# Shaping a minibinder against a Paenibacillus O-methyltransferase

The target is an O-methyltransferase from Paenibacillus, or possibly one domain of it: MEMTESLTKQLNMVFGKLSEELANLSSGIVFVQIRSNVIGKFGIRHDPFETSKTRPFQGTSGLTESQRNDFRRMAIQALGHKVGWTHGEIQFEFAVRQGKLRLSITFESNYNMSNLLPKFDLGGGWGGAGEIEGA

The starting design is a 63-residue minibinder: MTVIEQLKEVAEIFEINLELAIEEFKNPPKGSDYDAKDYIEMYIQLRKNYIKRAKALLEELKQ

Modelled complex:
């Protein structure tokens, strides 16, 4: 779809959708999976919960609206560092420490080995003409 | 990316973040400590980042 909204607009929509869930979380990872520069699956990877013998997982305050807005702006600004790939994942790890939002961003570029291999008549053997396609 | 596509991306990141900041200034979150000075500083920082990225694109074209 060549008329798809830009990745920047898509990421902005992601944070709009996740805002209420982030209000209940003080840490975690927001992820966006990208294929051909289109966000497909996105969500929040929650912290592992650990059961103790005597206490359930304790509740924490989530991100304030101001912190959610800060997060959103910082995530969009970070797209400027996405260079040279169209398939992969961006992970926005967030945590509130001493009342301050901390953000760490990981870019993962993905490639398919079949795009590097010569096409040697894959249906009938190793002979044949083909085209090697990039990621 | 073409140069035009790269320039559009640079501009769009700035424009969307500016719009978000302006909307927040008009409708401040409850309990926010940000005042008008903070939003002006946000604008200044957005402009600096935009200029920095545009200069990087220009420098790349000189190669």

The site is mostly helical and draws on two stretches of the target, one from S6 to N12 and the other from E65 to G80. The binder's first helix meets both, while a loop and its second helix add contacts along the latter. All structures and effects on binding here are computed predictions, with nothing measured. Each candidate makes one edit to the running best, which begins as the starting design.

## The binder's helices around the target's R73

What does N to L at position 17 do? It is expected to hurt. The binder's N17, in the first helix, hydrogen bonds to the target's Q77 and the backbone of R73. Leucine still touches the target's R73, I76 and Q77 but cannot make those bonds, and the binder's I13 and N49 lose touch with Q77. A polar amide seems to suit this spot better.

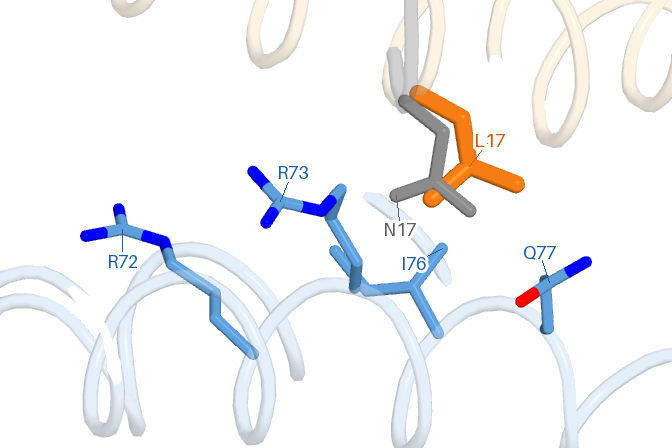
N to L at position 17 near the target's R73, I76 and Q77, with the old side chain gray, the new one orange and target residues blue. Throughout, dashed lines are the polar contacts of just the one model drawn; some don't hold up in repeat predictions, and the text doesn't count them.

How about L to A at position 20? This is expected to hurt badly, and no reliable bound arrangement emerges. The binder's L20 rests against the target's R72 and R73. Arginine has a long hydrocarbon stem that a leucine can cover, and alanine is probably too short for the job.

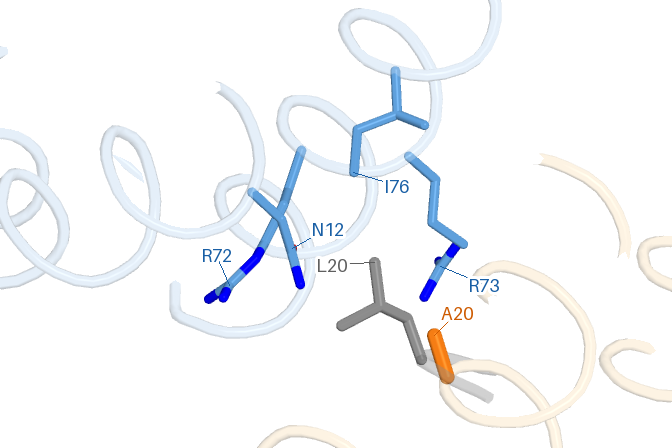
L to A at position 20, overlaid on the earlier pose, with the target's N12, R72, R73 and I76.

Can the second helix take M to R at position 42? The edit is expected to hurt a great deal, leaving the binder's placement uncertain. Its M42 lies against the target's R73, so a flexible, neutral neighbor gives way to a positive one that plausibly repels it.

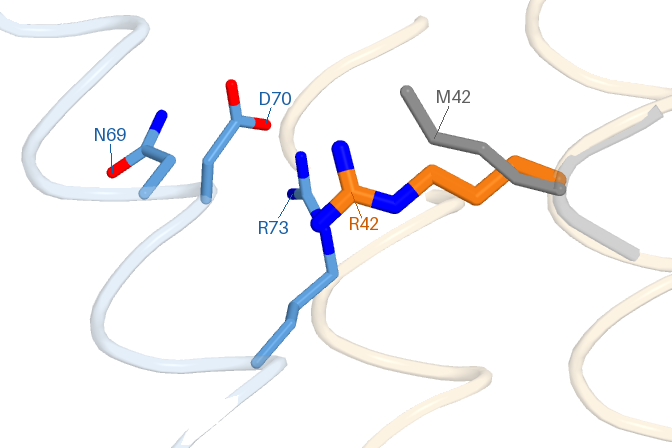
M to R at position 42, overlaid on the earlier pose, with the target's N69, D70 and R73.

What about N to D at position 17? It is expected to hurt severely, with no convincing complex predicted. Aspartate has nearly the shape of the binder's N17, but its side chain cannot donate a hydrogen bond, and neither can leucine's. That donor may be what the target's R73 backbone needs, and burying a charge could add to the cost.

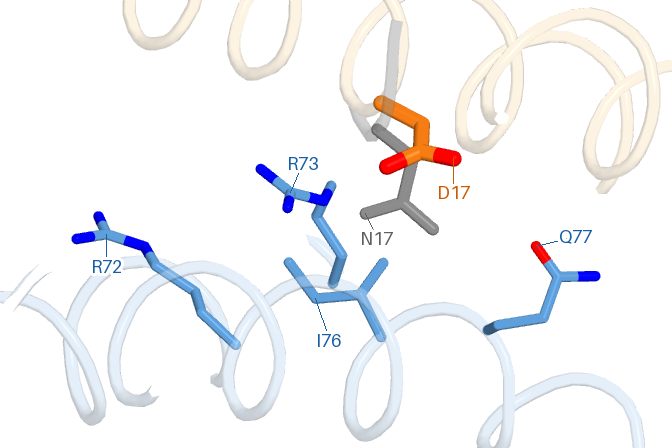
N to D at position 17, overlaid on the earlier pose, with the target's R72, R73, I76 and Q77.

## The first helix between the target's two stretches

What happens with I to V at position 16? This edit is expected to help. The binder's I16 touches the target's T8, K9 and N12, and valine keeps T8 and N12 while letting go of K9. The smaller side chain may let the helix settle more comfortably, though the contacts don't establish that. This candidate becomes the running best.

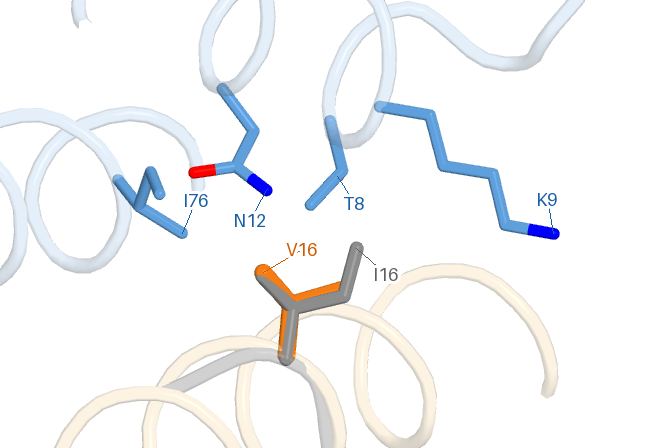
I to V at position 16, with the target's T8, K9, N12 and I76.

And I to V at position 13? Here the change is expected to hurt. The binder's I13 sits against the target's I76, Q77 and L79, a largely nonpolar patch. Valine picks up the target's T8 but no longer reaches L79, which suggests that isoleucine's extra carbon fills useful space.

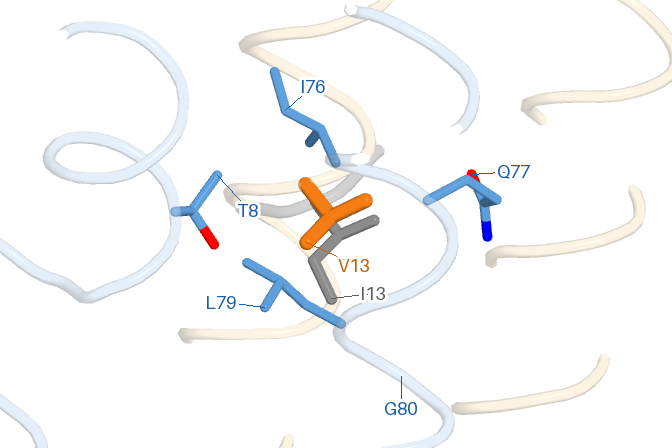
I to V at position 13, with the target's T8, I76, Q77, L79 and G80.

Does E to D at position 19 matter? It is expected to hurt. Neither side chain holds a lasting contact with the target, and the binder's V16 even gains one with the target's I76, so the contacts don't explain the result. Aspartate's weaker tendency to form helices is one possibility.

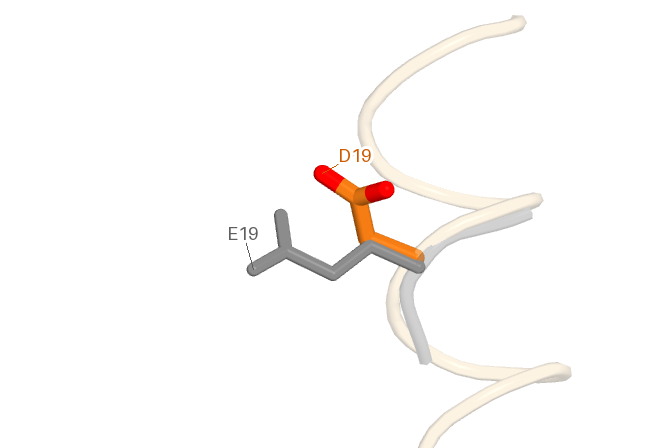
E to D at position 19, with no target residue near enough to draw.

How does N to L at position 17 fare with the binder's V16 in place? Again it is expected to hurt. Leucine stays against the target's R73, I76 and Q77 without asparagine's hydrogen bonds. The binder's I13 and N49 part from the target's Q77, and its L20 slips off R73, so the disturbance seems to spread.

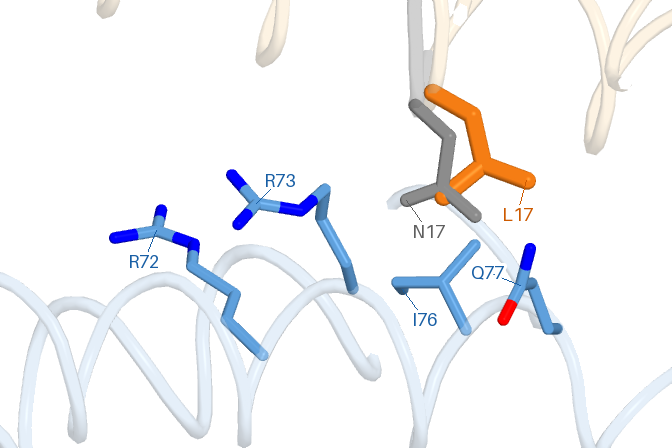
N to L at position 17, with the target's R72, R73, I76 and Q77.

What comes of E to D at position 12? The shorter acid is expected to help. Like the binder's E12, aspartate hydrogen bonds to the target's S6 and touches T8 and K9, though it gives up the salt bridge to K9. The binder's E9 now meets the target's S6 and bonds to the backbone of L7. A closer fit here may outweigh both the lost bridge and a new like-charge approach between the binder's K8 and the target's K9. The running best now carries V16 and D12.

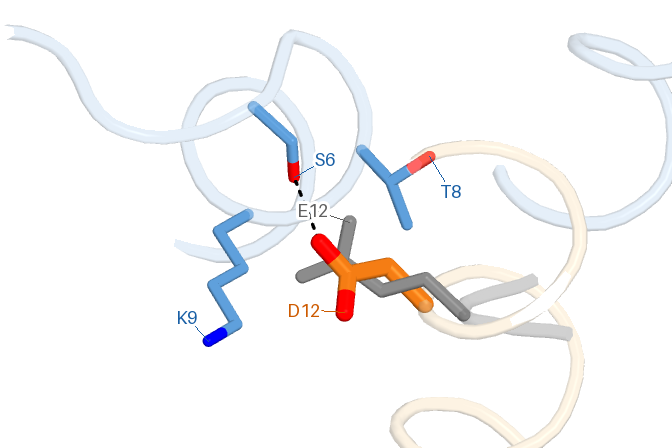
E to D at position 12, with the target's S6, T8 and K9.

What does I to V at position 13 do in this setting? It is still expected to hurt. The binder's I13 now spans the target's T8, I76, Q77 and L79, whereas valine reaches only T8 and I76. A hydrogen bond from the binder's R53 to the target's Q77 also goes. Valine again looks too small.

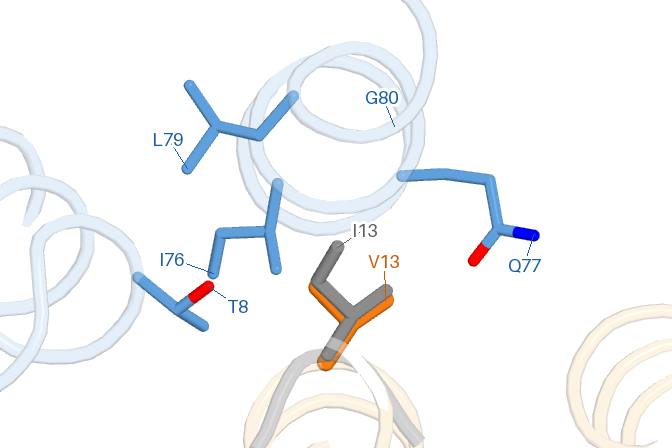
I to V at position 13, with the target's T8, I76, Q77, L79 and G80.

Does E to H at position 9 suit the first helix? The swap is expected to hurt. The binder's E9 touches the target's S6 and L7, and hydrogen bonds to T8 and the backbone of L7 and T8. Histidine turns instead to the target's L79, bonding to its backbone. Despite some new contacts further along the helix, this looks a poor trade for a carboxylate, which readily accepts bonds from backbone NH groups.

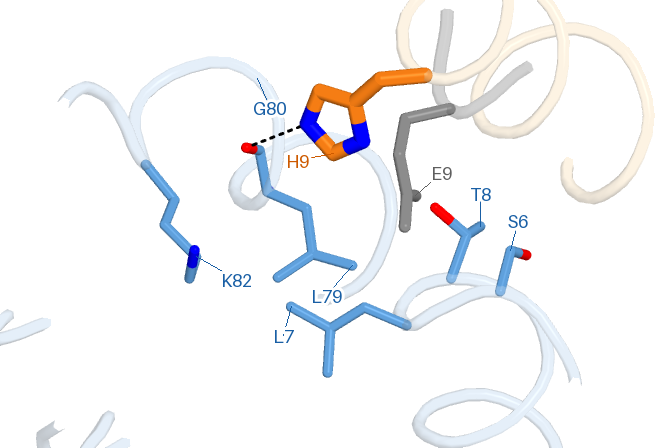
E to H at position 9, with the target's S6, L7, T8 and L79.

## The rim of the interface

What follows from A to L at position 21? It is expected to make little difference. The binder's A21 only grazes the target's R73, and leucine makes fuller contact. However, the binder's N17 loses its bond to that arginine's backbone and M42 loses touch with it, so gain and loss may cancel. The running best keeps alanine.

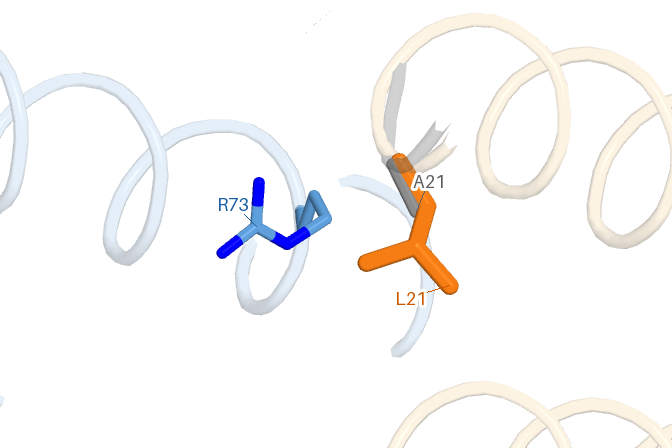
A to L at position 21, with the target's R73.

And in the binder's loop, S to N at position 32? This one is expected to hurt. Both side chains merely brush the target's S66, while far away the binder's R53 loses a hydrogen bond to the target's Q77. The local contacts offer no clear explanation.

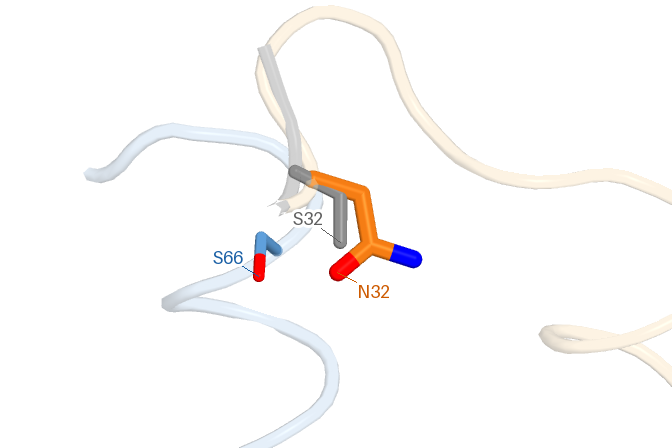
S to N at position 32, with the target's S66.

## The face toward the target's L7 and L79

Can the binder accommodate E to K at position 9? Reversing the charge is expected to hurt sharply, and the prediction finds no dependable docking. Lysine's side chain cannot accept the hydrogen bonds that the binder's E9 appears to take from the target's L7 and T8, and it brings a positive charge near the target's K82. Together with histidine, this points to a preference for an acid.

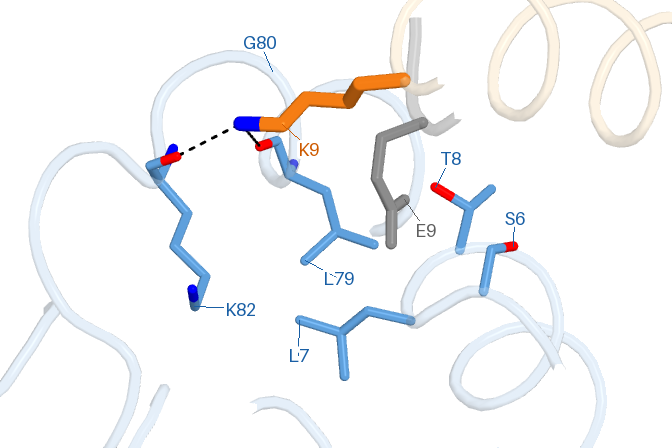
E to K at position 9, with the target's S6, L7, T8, L79 and K82.

What of I to L at position 13? The edit is expected to hurt heavily, with no trustworthy placement of the binder. Leucine matches the binder's I13 in size but branches further from the backbone. Since valine also falls short, the space among the target's T8, I76, Q77 and L79 seems to need isoleucine's length and shape together.

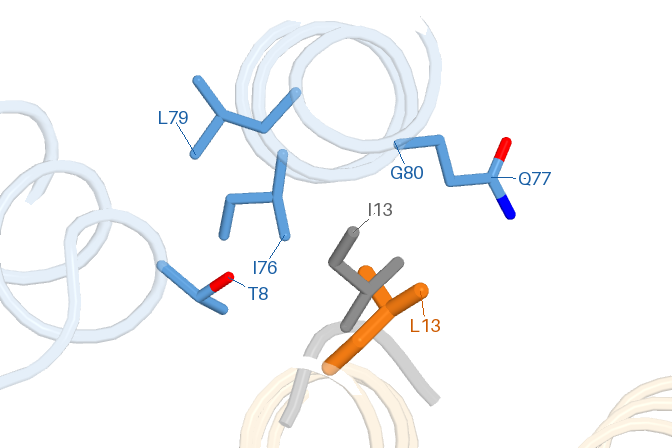
I to L at position 13, with the target's T8, I76, Q77 and L79.

## Along the target's helix from N69 to Q77

How does L to E at position 20 turn out? It is expected to hurt greatly, and the bound arrangement becomes uncertain. An acid could in principle pair with the target's R72 or R73, but the binder's L20 offers them a nonpolar surface. Glutamate and alanine both reduce that surface, a likely reason for both results.

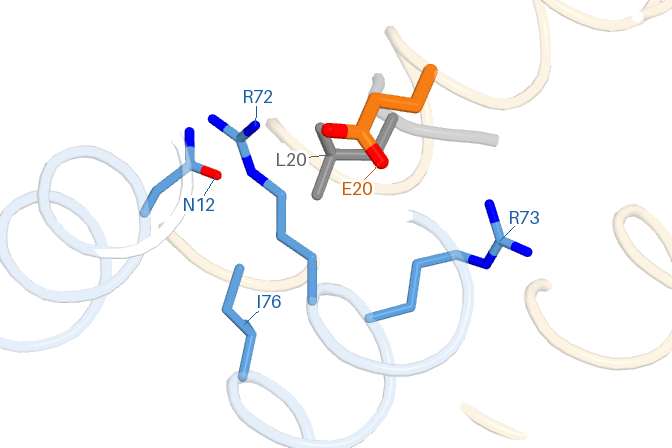
L to E at position 20, overlaid on the earlier pose, with the target's N12, R72, R73 and I76.

Is there a place for E to Y at position 24? Tyrosine is expected to hurt badly, yielding no credible complex. The binder's E24 hydrogen bonds to the target's N69 and forms a salt bridge with R73, although it also lies near the like-charged D70. A bulky, neutral ring cannot replace that bridge.

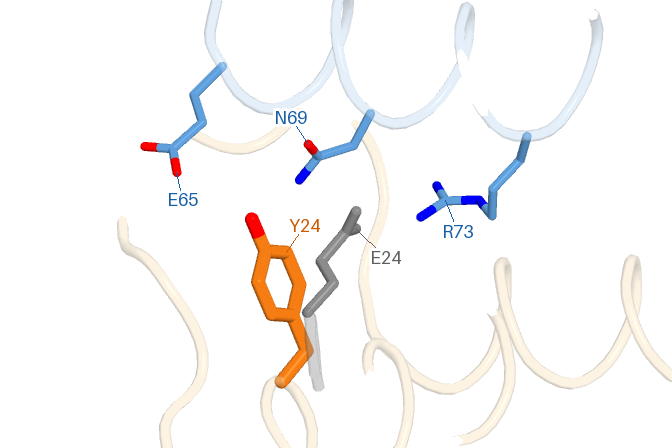
E to Y at position 24, overlaid on the earlier pose, with the target's E65, N69 and R73.

What does L to S at position 46 bring? It is expected to hurt a lot, and the binder has no well-defined position on the target. Its L46 only skims the target's Q77, so direct contacts explain little. Leucine may instead support the binder's own helical core, which a small polar serine would weaken.

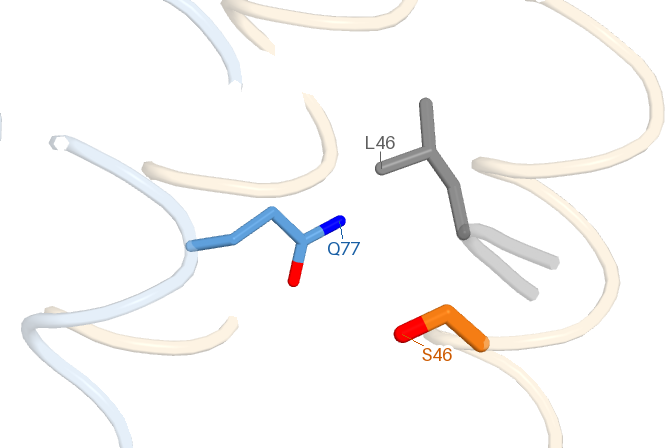
L to S at position 46, overlaid on the earlier pose, with the target's Q77.

And E to G at position 24? This too is expected to hurt severely, with no reliable docking. Glycine removes the side chain that links the binder to the target's N69 and R73, and tends to loosen helices. With large and small neutral replacements both faring poorly, the acid itself probably matters.

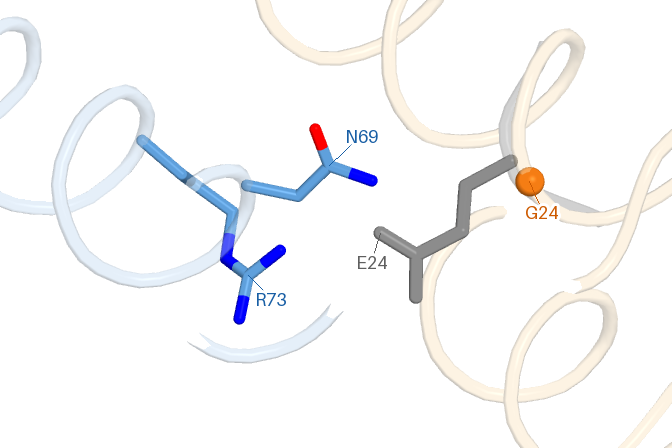
E to G at position 24, with the target's N69 and R73.

## What this target wants

The best design overall carries I to V at position 16 and E to D at position 12. It is predicted to do far better than the start, with a confidently modelled interface.

Its sequence is: MTVIEQLKEVADIFEVNLELAIEEFKNPPKGSDYDAKDYIEMYIQLRKNYIKRAKALLEELKQ

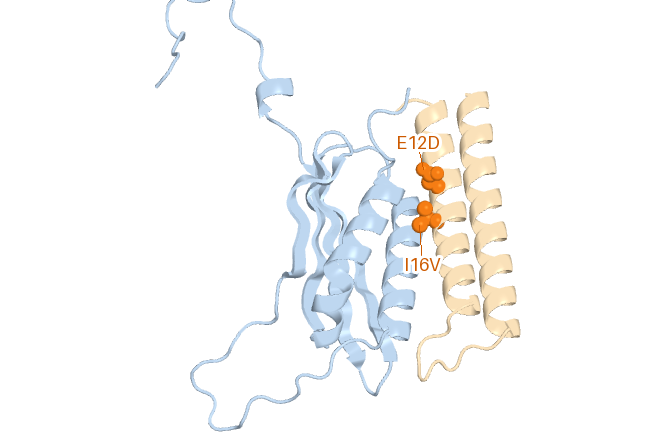
The whole final complex, with the target pale blue, the binder pale orange and the side chains that differ from the start as orange spheres.

The predictions favor a first helix that bridges the target's two stretches. Toward the target's S6 to N12, they favor a glutamate at binder position 9 to accept hydrogen bonds, a short acid at 12 and a compact valine at 16. Position 13 does best as isoleucine, reaching from the target's T8 to L79.

Around the target's R73, they favor an asparagine at binder position 17 to bond to the backbone, nonpolar leucine at 20 and methionine at 42, and a glutamate at 24 for the salt bridge. The binder's P29, Y34 and R53 also touch the target, but their importance is untested.

The predictions argue against positive charge at binder positions 9 and 42, acids at 17 and 20, shrinking 13 or 20, and removing the acid at 24. They also favor keeping the binder's E19, S32 and L46, even though these make little or no contact with the target.